# Substitutions in a minibinder designed against a beta-hydroxyacyl-ACP dehydratase

The starting design is a 71-residue minibinder that lays a sheet and a helix against two strands and a loop of its target, a beta-hydroxyacyl-ACP dehydratase from Verrucomicrobiota. All structures and binding effects described here are computed, and none is measured.

Target sequence: MDPVSLGLPHRDPFVFVDRVVDLQPGESARGEKVFSPDDPMFRGHFPGDPLVPGVILTEALAQMAGIAGGGDGRRFLLSAIRSMKFPSGARPEQLVDLQARRTGAMGGLWMFDVSARVGETVVAEGQVVLNEVTA

Starting design: MEYLYDVYVDVYDKDGEEIDDFVFEDYAYEAKDIAKKLARNGGFNKLVYKDGILTASKDDETAIVDVRRRR

Co-folded model of the target and the binder:
């Protein structure tokens, strides 16, 4: 499924979800991203050794969390990154599996457990907090 | 000096039915700072703090926030 049709407000060049493969509205979402080796960020991160920055993996997971909590024109802003770890690296041309699961919601505040994998290898995992904004 | 807390949250709709409950950890100087910040970030505008527990209300949603020091 196309992330934009599912309500993701982000646009090129700041979209880090290529497609959504499972959606349980208000609960969870799973999707995929393949980073292009031609992305300008790899010229600097790192010359001759391209590696997806941990903060970019975090943004991809926050976008996935927004899709999980989205619907009815609802928009979110990332309000906190809690415990976030990067046990391994992700590289261009690898398929990155993205997962977000709501762990709690209180008014406009939504908490998500998030993880990213290349195959069975965890490349990012932690918790993000999104705050709903009125459109 | 900040301390580690466990934050217990129960959320109810207008009919008193529980619609969510969750626990997370956080650091703060005082327990009430966590509870008040959480309620305000959630958009709650009627806050009552009594016996160590925050009761927060907005529209037709109520949250009970109990912040317990771990260390």
């Amino acid at each position: 499924m196309d992330p934009v049709s599912l309500g993701l407000p982000h646009r090129d060049p700041f979209v880090f979800v290529d497609r959504v493969v499972d959606l349980q509205p208000g609960e969870s979402a799973r999707g995929e991203k393949v980073f292009s080796p031609d992305d300008p960020m790899f010229r600097g991160h790192f010359p001759g050794d391209p590696l997806v920055p941990g903060v970019i993996l975090t943004e991809a997971l926050a976008q996935m969390a927004g899709i999980a909590g989205g619907g009815d024109g609802r928009r979110f802003l990332l309000s906190a990154i809690r415990s976030m770890k990067f046990p391994s690296g992700a590289r261009p041309e690898q398929l990155v599996d993205l997962q977000a699961r709501r762990t709690g919601a209180m008014g406009g505040l939504w908490m998500f457990d998030v993880s990213a994998r290349v195959g069975e290898t965890v490349v990012a995992e932690g918790q993000v907090v999104l705050n709903e904004v009125t459109a | 000096m900040e301390y580690l807390y466990d934050v217990y949250v129960d959320v109810y709709d207008k009919d008193g039915e529980e619609i969510d409950d969750f626990v997370f950890e956080d650091y703060a100087y005082e327990a009430k700072d966590i509870a008040k910040k959480l309620a305000r970030n959630g958009g709650f505008n009627k806050l009552v703090y009594k016996d160590g527990i925050l009761t927060a209300s907005k529209d037709d949603e109520t949250a009970i926030v109990d912040v317990r020091r771990r260390r």

The binder surrounds target M106 with V9 and V11 from strand 1, F22 from strand 2, L38 from the helix, F44 from a loop, and A63 and V65 from strand 5. Along strand 2, D20 forms a salt bridge with target R102, and the E25 backbone hydrogen-bonds to target R82. Binder N41, G42 and E61 add hydrogen bonds to target N131, G108 and G107, respectively. Throughout, residues numbered up to 71 are the binder's, and higher numbers are the target's.

## Variant 1

In D26->E + F44->A, the original aspartate grazes target R82, and the phenylalanine covers M106 and G107. Computed binding goes down sharply, so the starting design is kept. The model cannot place the variant reliably, but removing the ring probably leaves one side of M106 exposed.

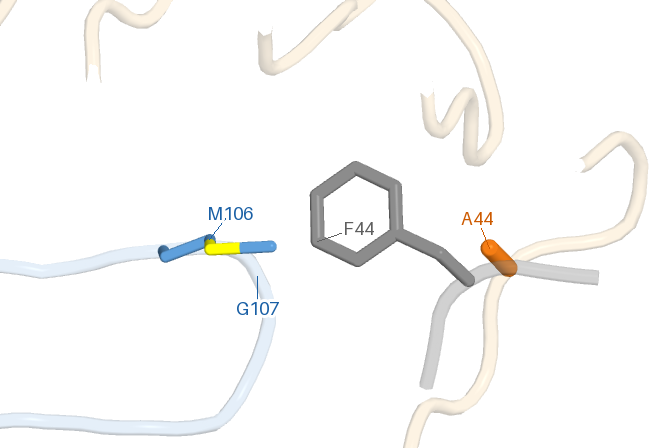
F44->A near target M106 and G107, overlaid on the earlier pose, with the old side chain gray, the new one orange and target residues blue. Dashes in these pictures mark polar contacts in a single prediction; a bond that most other predictions lack is treated as absent in the text.

## Variant 2

N41->F + E61->Q replaces two residues that hydrogen-bond to the target, at N131 and the G107 backbone respectively. Predicted affinity rises, and this becomes the best design so far. Both bonds survive, the first because it uses the binder's main chain, and F41 now also rests against target L109. The added nonpolar contact plausibly helps, though removing the charge at 61 may contribute.

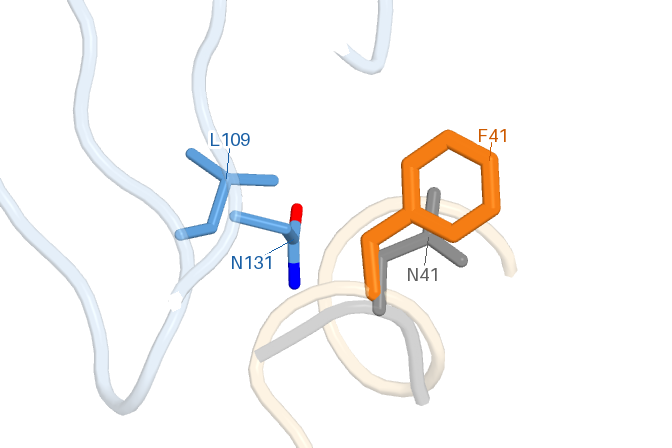
N41->F beside target L109 and N131.

## Variant 3

D20->W + F41->Q + G42->W alters the partner of target R102, the ring against L109, and the glycine bonded to the G108 backbone. By the model, the variant is far less likely to bind, and it is discarded. No dependable pose emerges. Tryptophan cannot form the salt bridge at 20 and may be too large at 42.

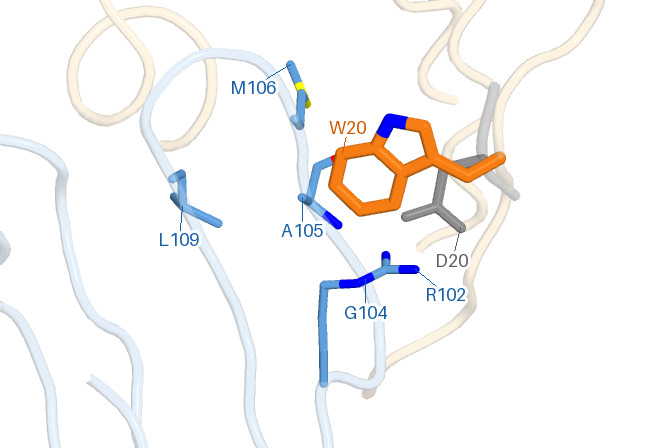
D20->W overlaid on the earlier pose, with target R102, G104, A105, M106 and L109.

## Variant 4

D20->L + G42->D + K58->N + Q61->Y changes residues that bond to target R102 and A105 (D20), G108 (G42) and G107 (Q61), plus a lysine that skims G107. The result is far inferior by the score. Its placement is uncertain, but leucine gives up the salt bridge, and aspartate may bring an unpaired charge close to the target's loop.

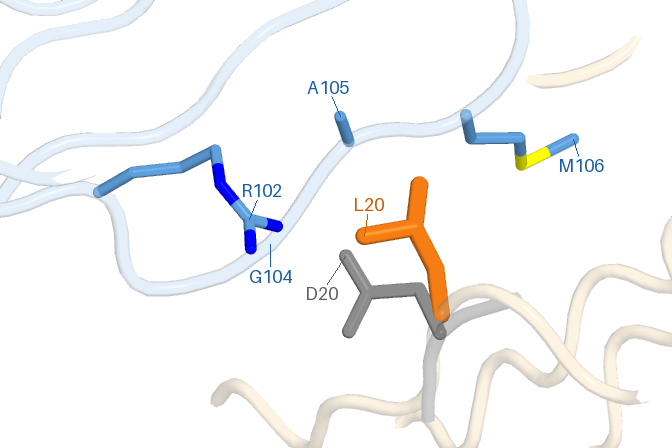
D20->L overlaid on the earlier pose, near target R102, G104, A105 and M106.

## Variant 5

All three residues replaced in V11->I + F22->I + A63->Y contact target M106, and F22 also spans G104, A105 and M111. A much weaker binder is expected. Without a trustworthy complex, one can only infer that larger side chains at 11 and 63 crowd the methionine, or that isoleucine covers less than the ring.

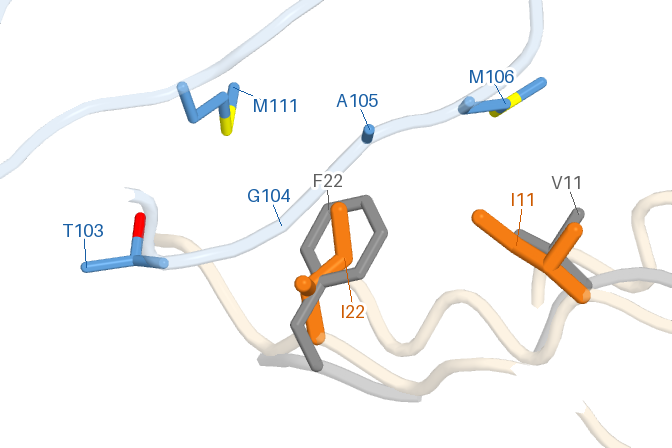
F22->I and V11->I overlaid on the earlier pose, with target T103 to M106 and M111.

## Variant 6

D20->H + F44->I + Q61->M + V65->I involves the R102 salt bridge, the hydrogen bond to G107, and two residues, F44 and V65, around target M106. Predicted affinity falls steeply, and the binding mode is unresolved. Histidine lacks the negative charge and methionine is a poor hydrogen-bonding partner, so both polar anchors may be lost.

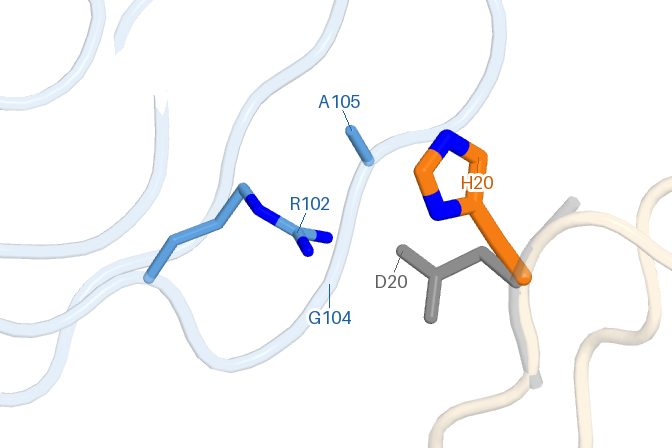
D20->H overlaid on the earlier pose, beside target R102, G104 and A105.

## Variant 7

F22->L + F24->N + F44->E exchanges three rings that together cover target R82, G104 to G107, and M111. Computed binding drops a long way, with no credible placement. Polar side chains at 24 and 44 are probably poor company for the two target methionines.

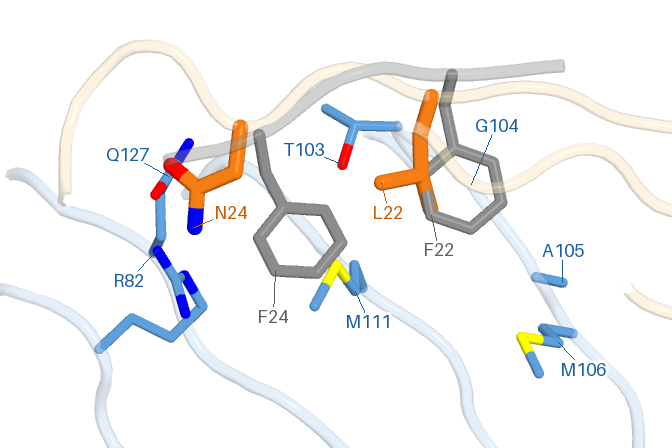
F22->L and F24->N overlaid on the earlier pose, with target R82, T103 to M106, M111 and Q127.

## Variant 8

In F22->M + F41->L + Q61->Y + A63->V, the outgoing F22 and A63 meet target M106, F41 meets L109, and Q61 bonds to G107. The model finds binding much less likely and settles on no clear complex. The new residues are largely nonpolar, which suggests that shape matters here as well as hydrophobicity.

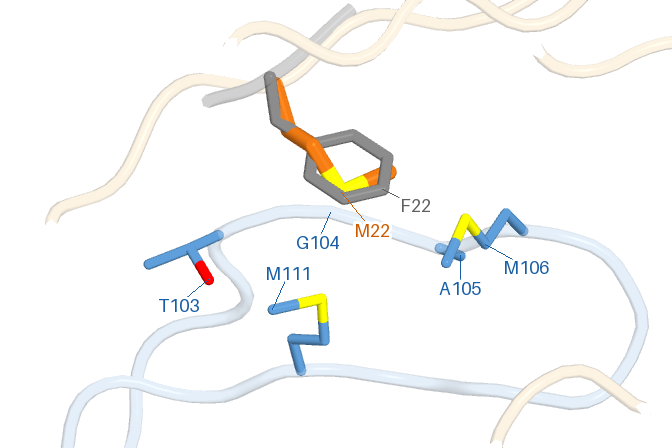
F22->M with target T103 to M106 and M111.

## Variant 9

V9->M + A39->V + F41->K + A63->M enlarges two residues that contact target M106 and one, A39, that only brushes it, and replaces the ring on L109. By the score, this variant is greatly inferior. Its pose is unreliable, but overfilling around M106 and a charge beside L109 are both plausible causes.

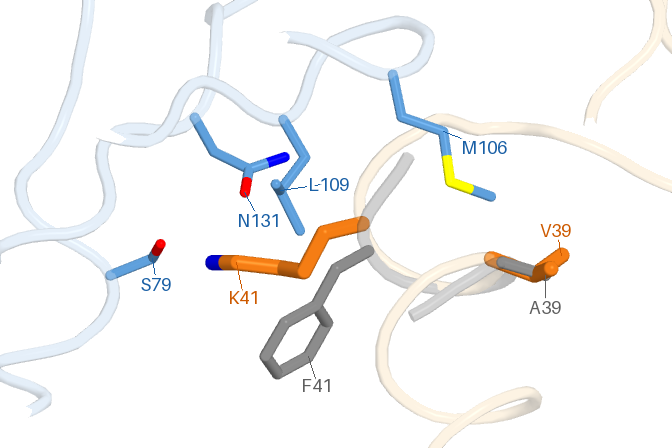
F41->K and A39->V overlaid on the earlier pose, near target S79, M106, L109 and N131.

## Variant 10

F22->L + F24->L + L38->Y changes the two rings that share target M111 and the leucine lying against M106 and L109. Predicted affinity falls substantially, so variant 2 remains the best design so far.

L22 keeps G104 and M111 but loses A105 and M106, while L24 loses R82. Y38 trades its nonpolar contacts for a hydrogen bond to R82. The hydrogen bond to the A105 backbone passes from D20 to D21, Q61 releases G107, and A63 leaves M106. The new bonds apparently cannot offset the thinner cover over M106.

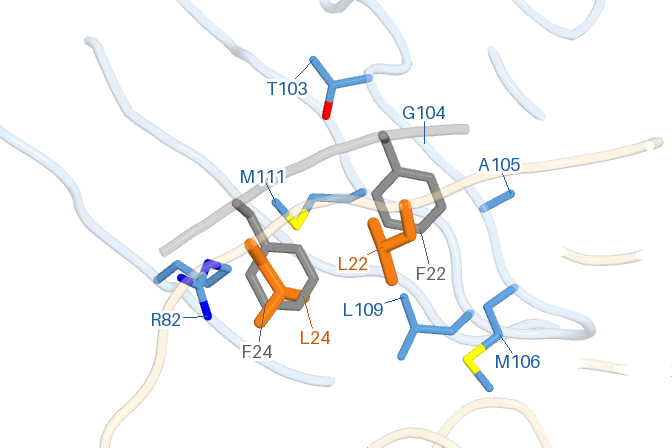
F22->L and F24->L with target R82, T103 to M106, L109 and M111.

## Variant 11

F22->H + A39->S + F41->S + F44->Y alters three residues at or near target M106, along with the ring against L109. The variant is expected to be a far weaker binder, and the model offers no firm pose. Every substitution adds polarity, which probably suits this nonpolar surface badly even where a ring remains.

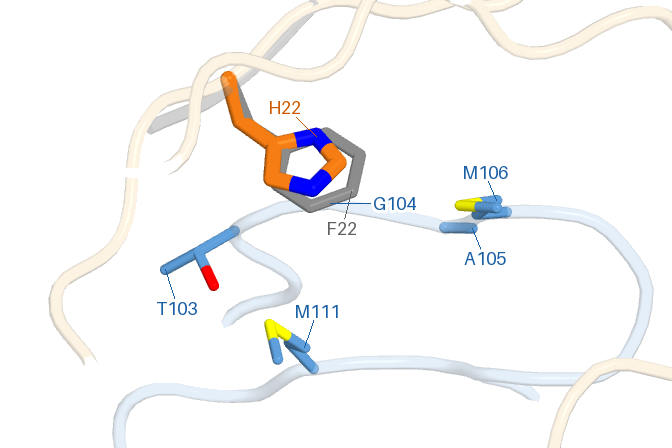
F22->H overlaid on the earlier pose, with target T103 to M106 and M111.

## Variant 12

D26->E + K36->I + G42->A changes the aspartate at the fringe of target R82, a helix lysine with no lasting target contact, and the glycine bonded to G108. Computed binding goes up, making this the best design so far.

The longer E26 forms a salt bridge with R82. A42 keeps the backbone bond, and its methyl group meets M106 and L109. F41 gains target S79, L38 loses L109, and I36 stays off the interface. The salt bridge and methyl group are both plausible contributors, though neither is isolated. D26->E also appears in variant 1, which points suspicion there toward F44->A.

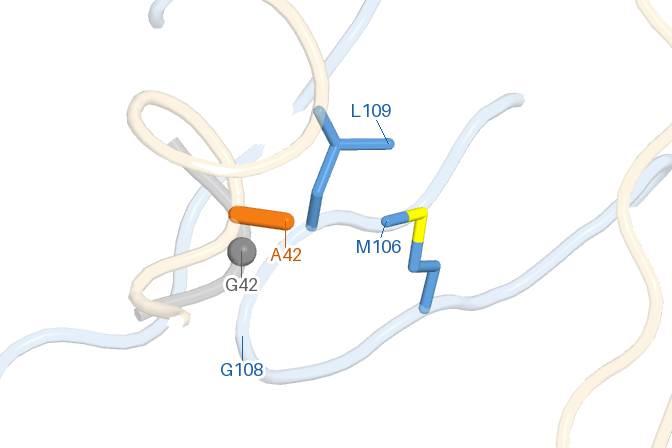
G42->A beside target M106, G108 and L109.

## Variant 13

V11->A + L38->V + A42->P replaces three neighbors of target M106, of which A42 also touches L109 and bonds to G108. Binding becomes much less likely by the model, and the variant is dropped. No pose can be trusted, but the shorter side chains may leave gaps, and proline, lacking a backbone NH, may distort the helix.

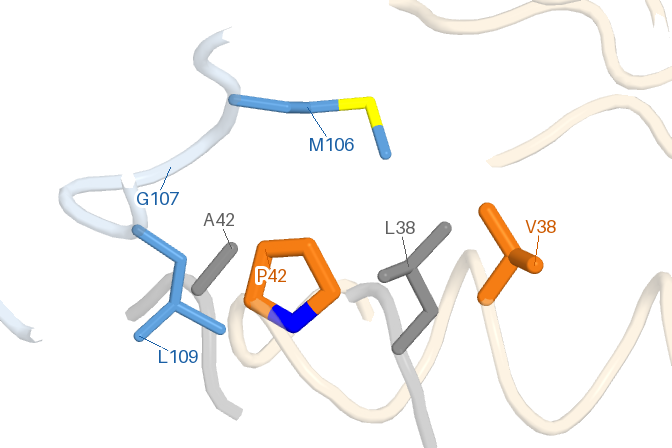
A42->P and L38->V near target M106, G107 and L109.

## Variant 14

F22->V + F24->M + A39->L + A42->L replaces both rings over target M111 and both helix alanines near M106. Predicted affinity falls heavily, leaving the docking geometry in doubt. The strand probably loses coverage, while the leucines may not fit where methyl groups do.

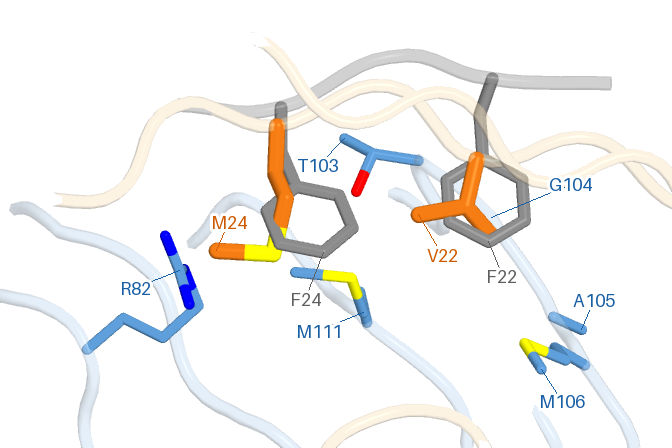
F22->V and F24->M overlaid on the earlier pose, with target R82, T103 to M106 and M111.

## Variant 15

In F44->I + K58->L, the original ring lies over target M106 and G107, and the lysine makes only glancing contact with G107. This pair is far inferior by the score and yields no convincing complex. A branched side chain may fit the target's loop less well than a flat ring, although K58->L could share responsibility.

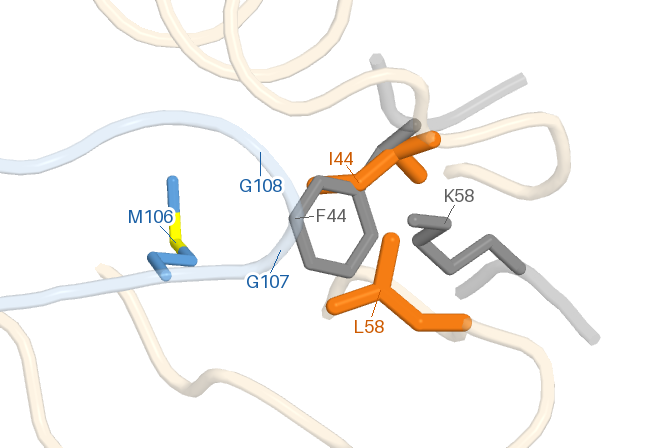
F44->I and K58->L near target M106, G107 and G108.

## Variant 16

V23->Y + A28->G + K37->N + D59->P changes two residues in strand 2, one in the helix and one in a loop, none in persistent contact with the target. The variant is expected to be a stronger binder and becomes the best design so far. The new residues also stay off the interface, so contacts do not explain the gain. An effect on the binder's own fold is possible.

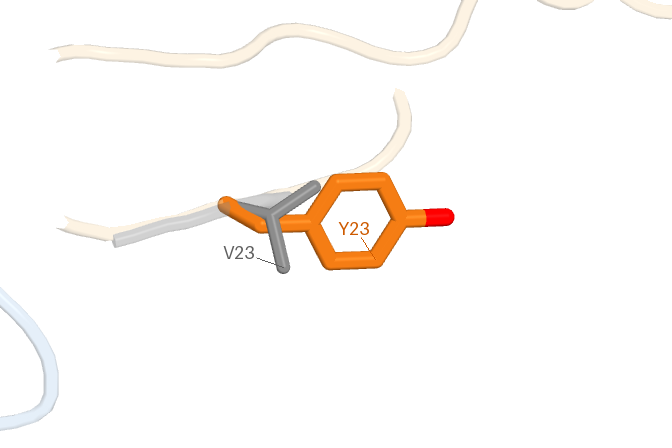
V23->Y, with no target residue close enough to be drawn.

## Variant 17

F41->Q + D60->N replaces a ring that now touches target S79, A80 and L109, and a loop residue away from the interface. Computed binding goes down, and variant 16 is kept. Q41 retains the backbone bond to N131 but loses all three of the ring's contacts, while V65 regains contact with M106. Since N60 makes no sustained target contact, the missing ring is the likelier cause.

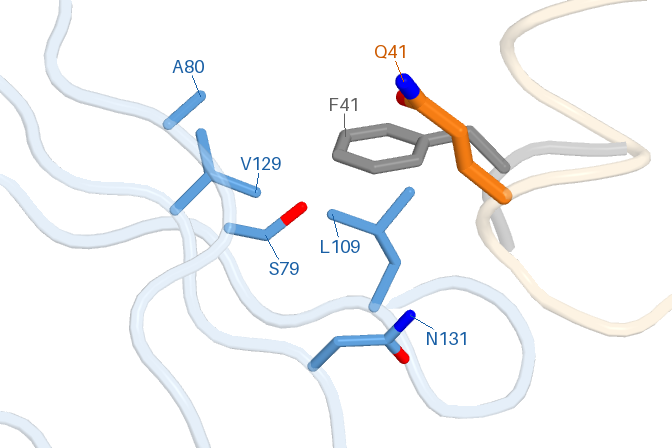
F41->Q with target S79, A80, L109, V129 and N131.

## Variant 18

V9->L + D20->T + F22->L + F41->L changes two contacts with target M106, the partner of R102, and the ring over S79, A80 and L109. The model makes this variant far less likely to bind.

L9 reaches M111 as well as M106. T20 touches G104 and keeps the A105 hydrogen bond, but the salt bridge is gone. L22 contacts only T103 and M111, and L41 only L109, without the N131 bond. F24 also loses M111, and E25 its bond to R82. These widespread losses probably outweigh the gains.

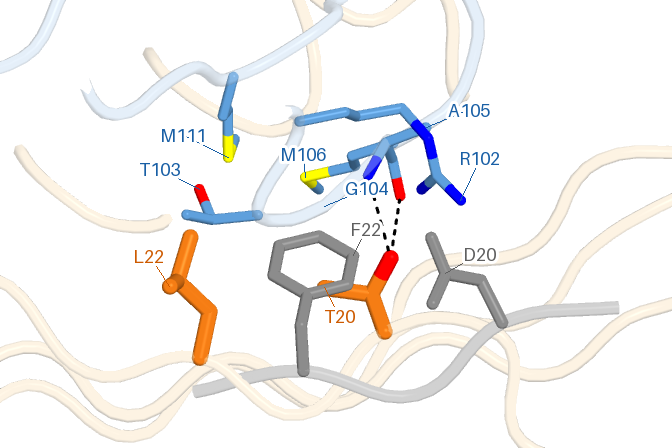
F22->L and D20->T with target R102 to M106 and M111.

## Variant 19

D20->W + E26->D + F44->I alters the partners of target R102 and R82 and the ring over M106 and G107. Predicted affinity falls markedly, and the variant is not kept.

W20 lies along R102 to A105 but forms neither of the aspartate's polar bonds. D26 still pairs with R82, and I44 still touches M106 and G107. V9 and F22 lose M106, though V65 gains it. The missing salt bridge and rearranged contacts around the methionine are the likeliest explanations.

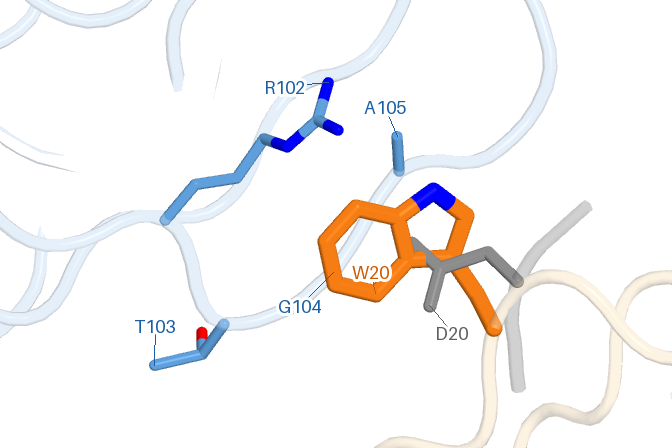
D20->W beside target R102, T103, G104 and A105.

## What the target wants from a binder

The best design overall is variant 16, which carries the substitutions of variants 2, 12 and 16. It is far superior to the start by the score, and its interface is predicted with confidence.

Final design: MEYLYDVYVDVYDKDGEEIDDFYFEEYGYEAKDIAINLARFAGFNKLVYKDGILTASKPDQTAIVDVRRRR

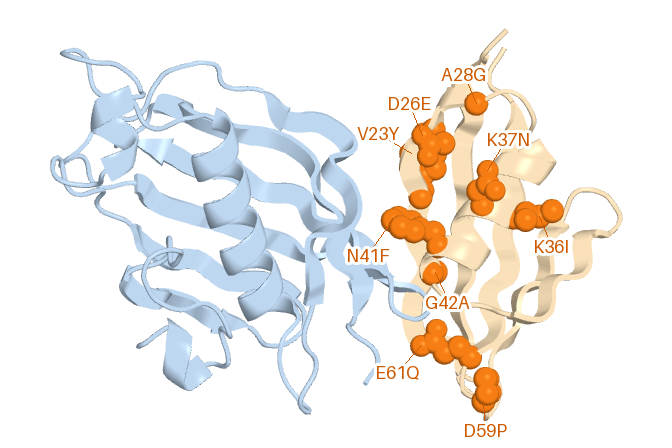
The final complex, with the target pale blue, the binder pale orange and side chains that differ from the start as orange spheres.

The predictions favor a close-fitting nonpolar pocket for target M106, built from binder V9, V11, F22, L38, A42 and F44. They favor phenylalanine at 22 and 44, at 24 against target R82 and M111, and at 41 over S79, A80 and L109. Position 42 suits a small residue, with alanine adding contact while preserving the backbone bond to G108.

Around this core, the model favors acidic side chains facing the target's arginines, D20 for R102 and E26 for R82. Hydrogen bonds from D20 and Q61 to the target backbone, and from the binder backbone at 25 and 41 to R82 and N131, complete the interface.

The changes to avoid, by these predictions, are replacing the four rings with aliphatic or polar side chains, removing the charge at 20, and adding side chains bulkier than those already around M106. Because every variant combines several substitutions, these preferences are inferred from recurring patterns, and no single residue's contribution is established.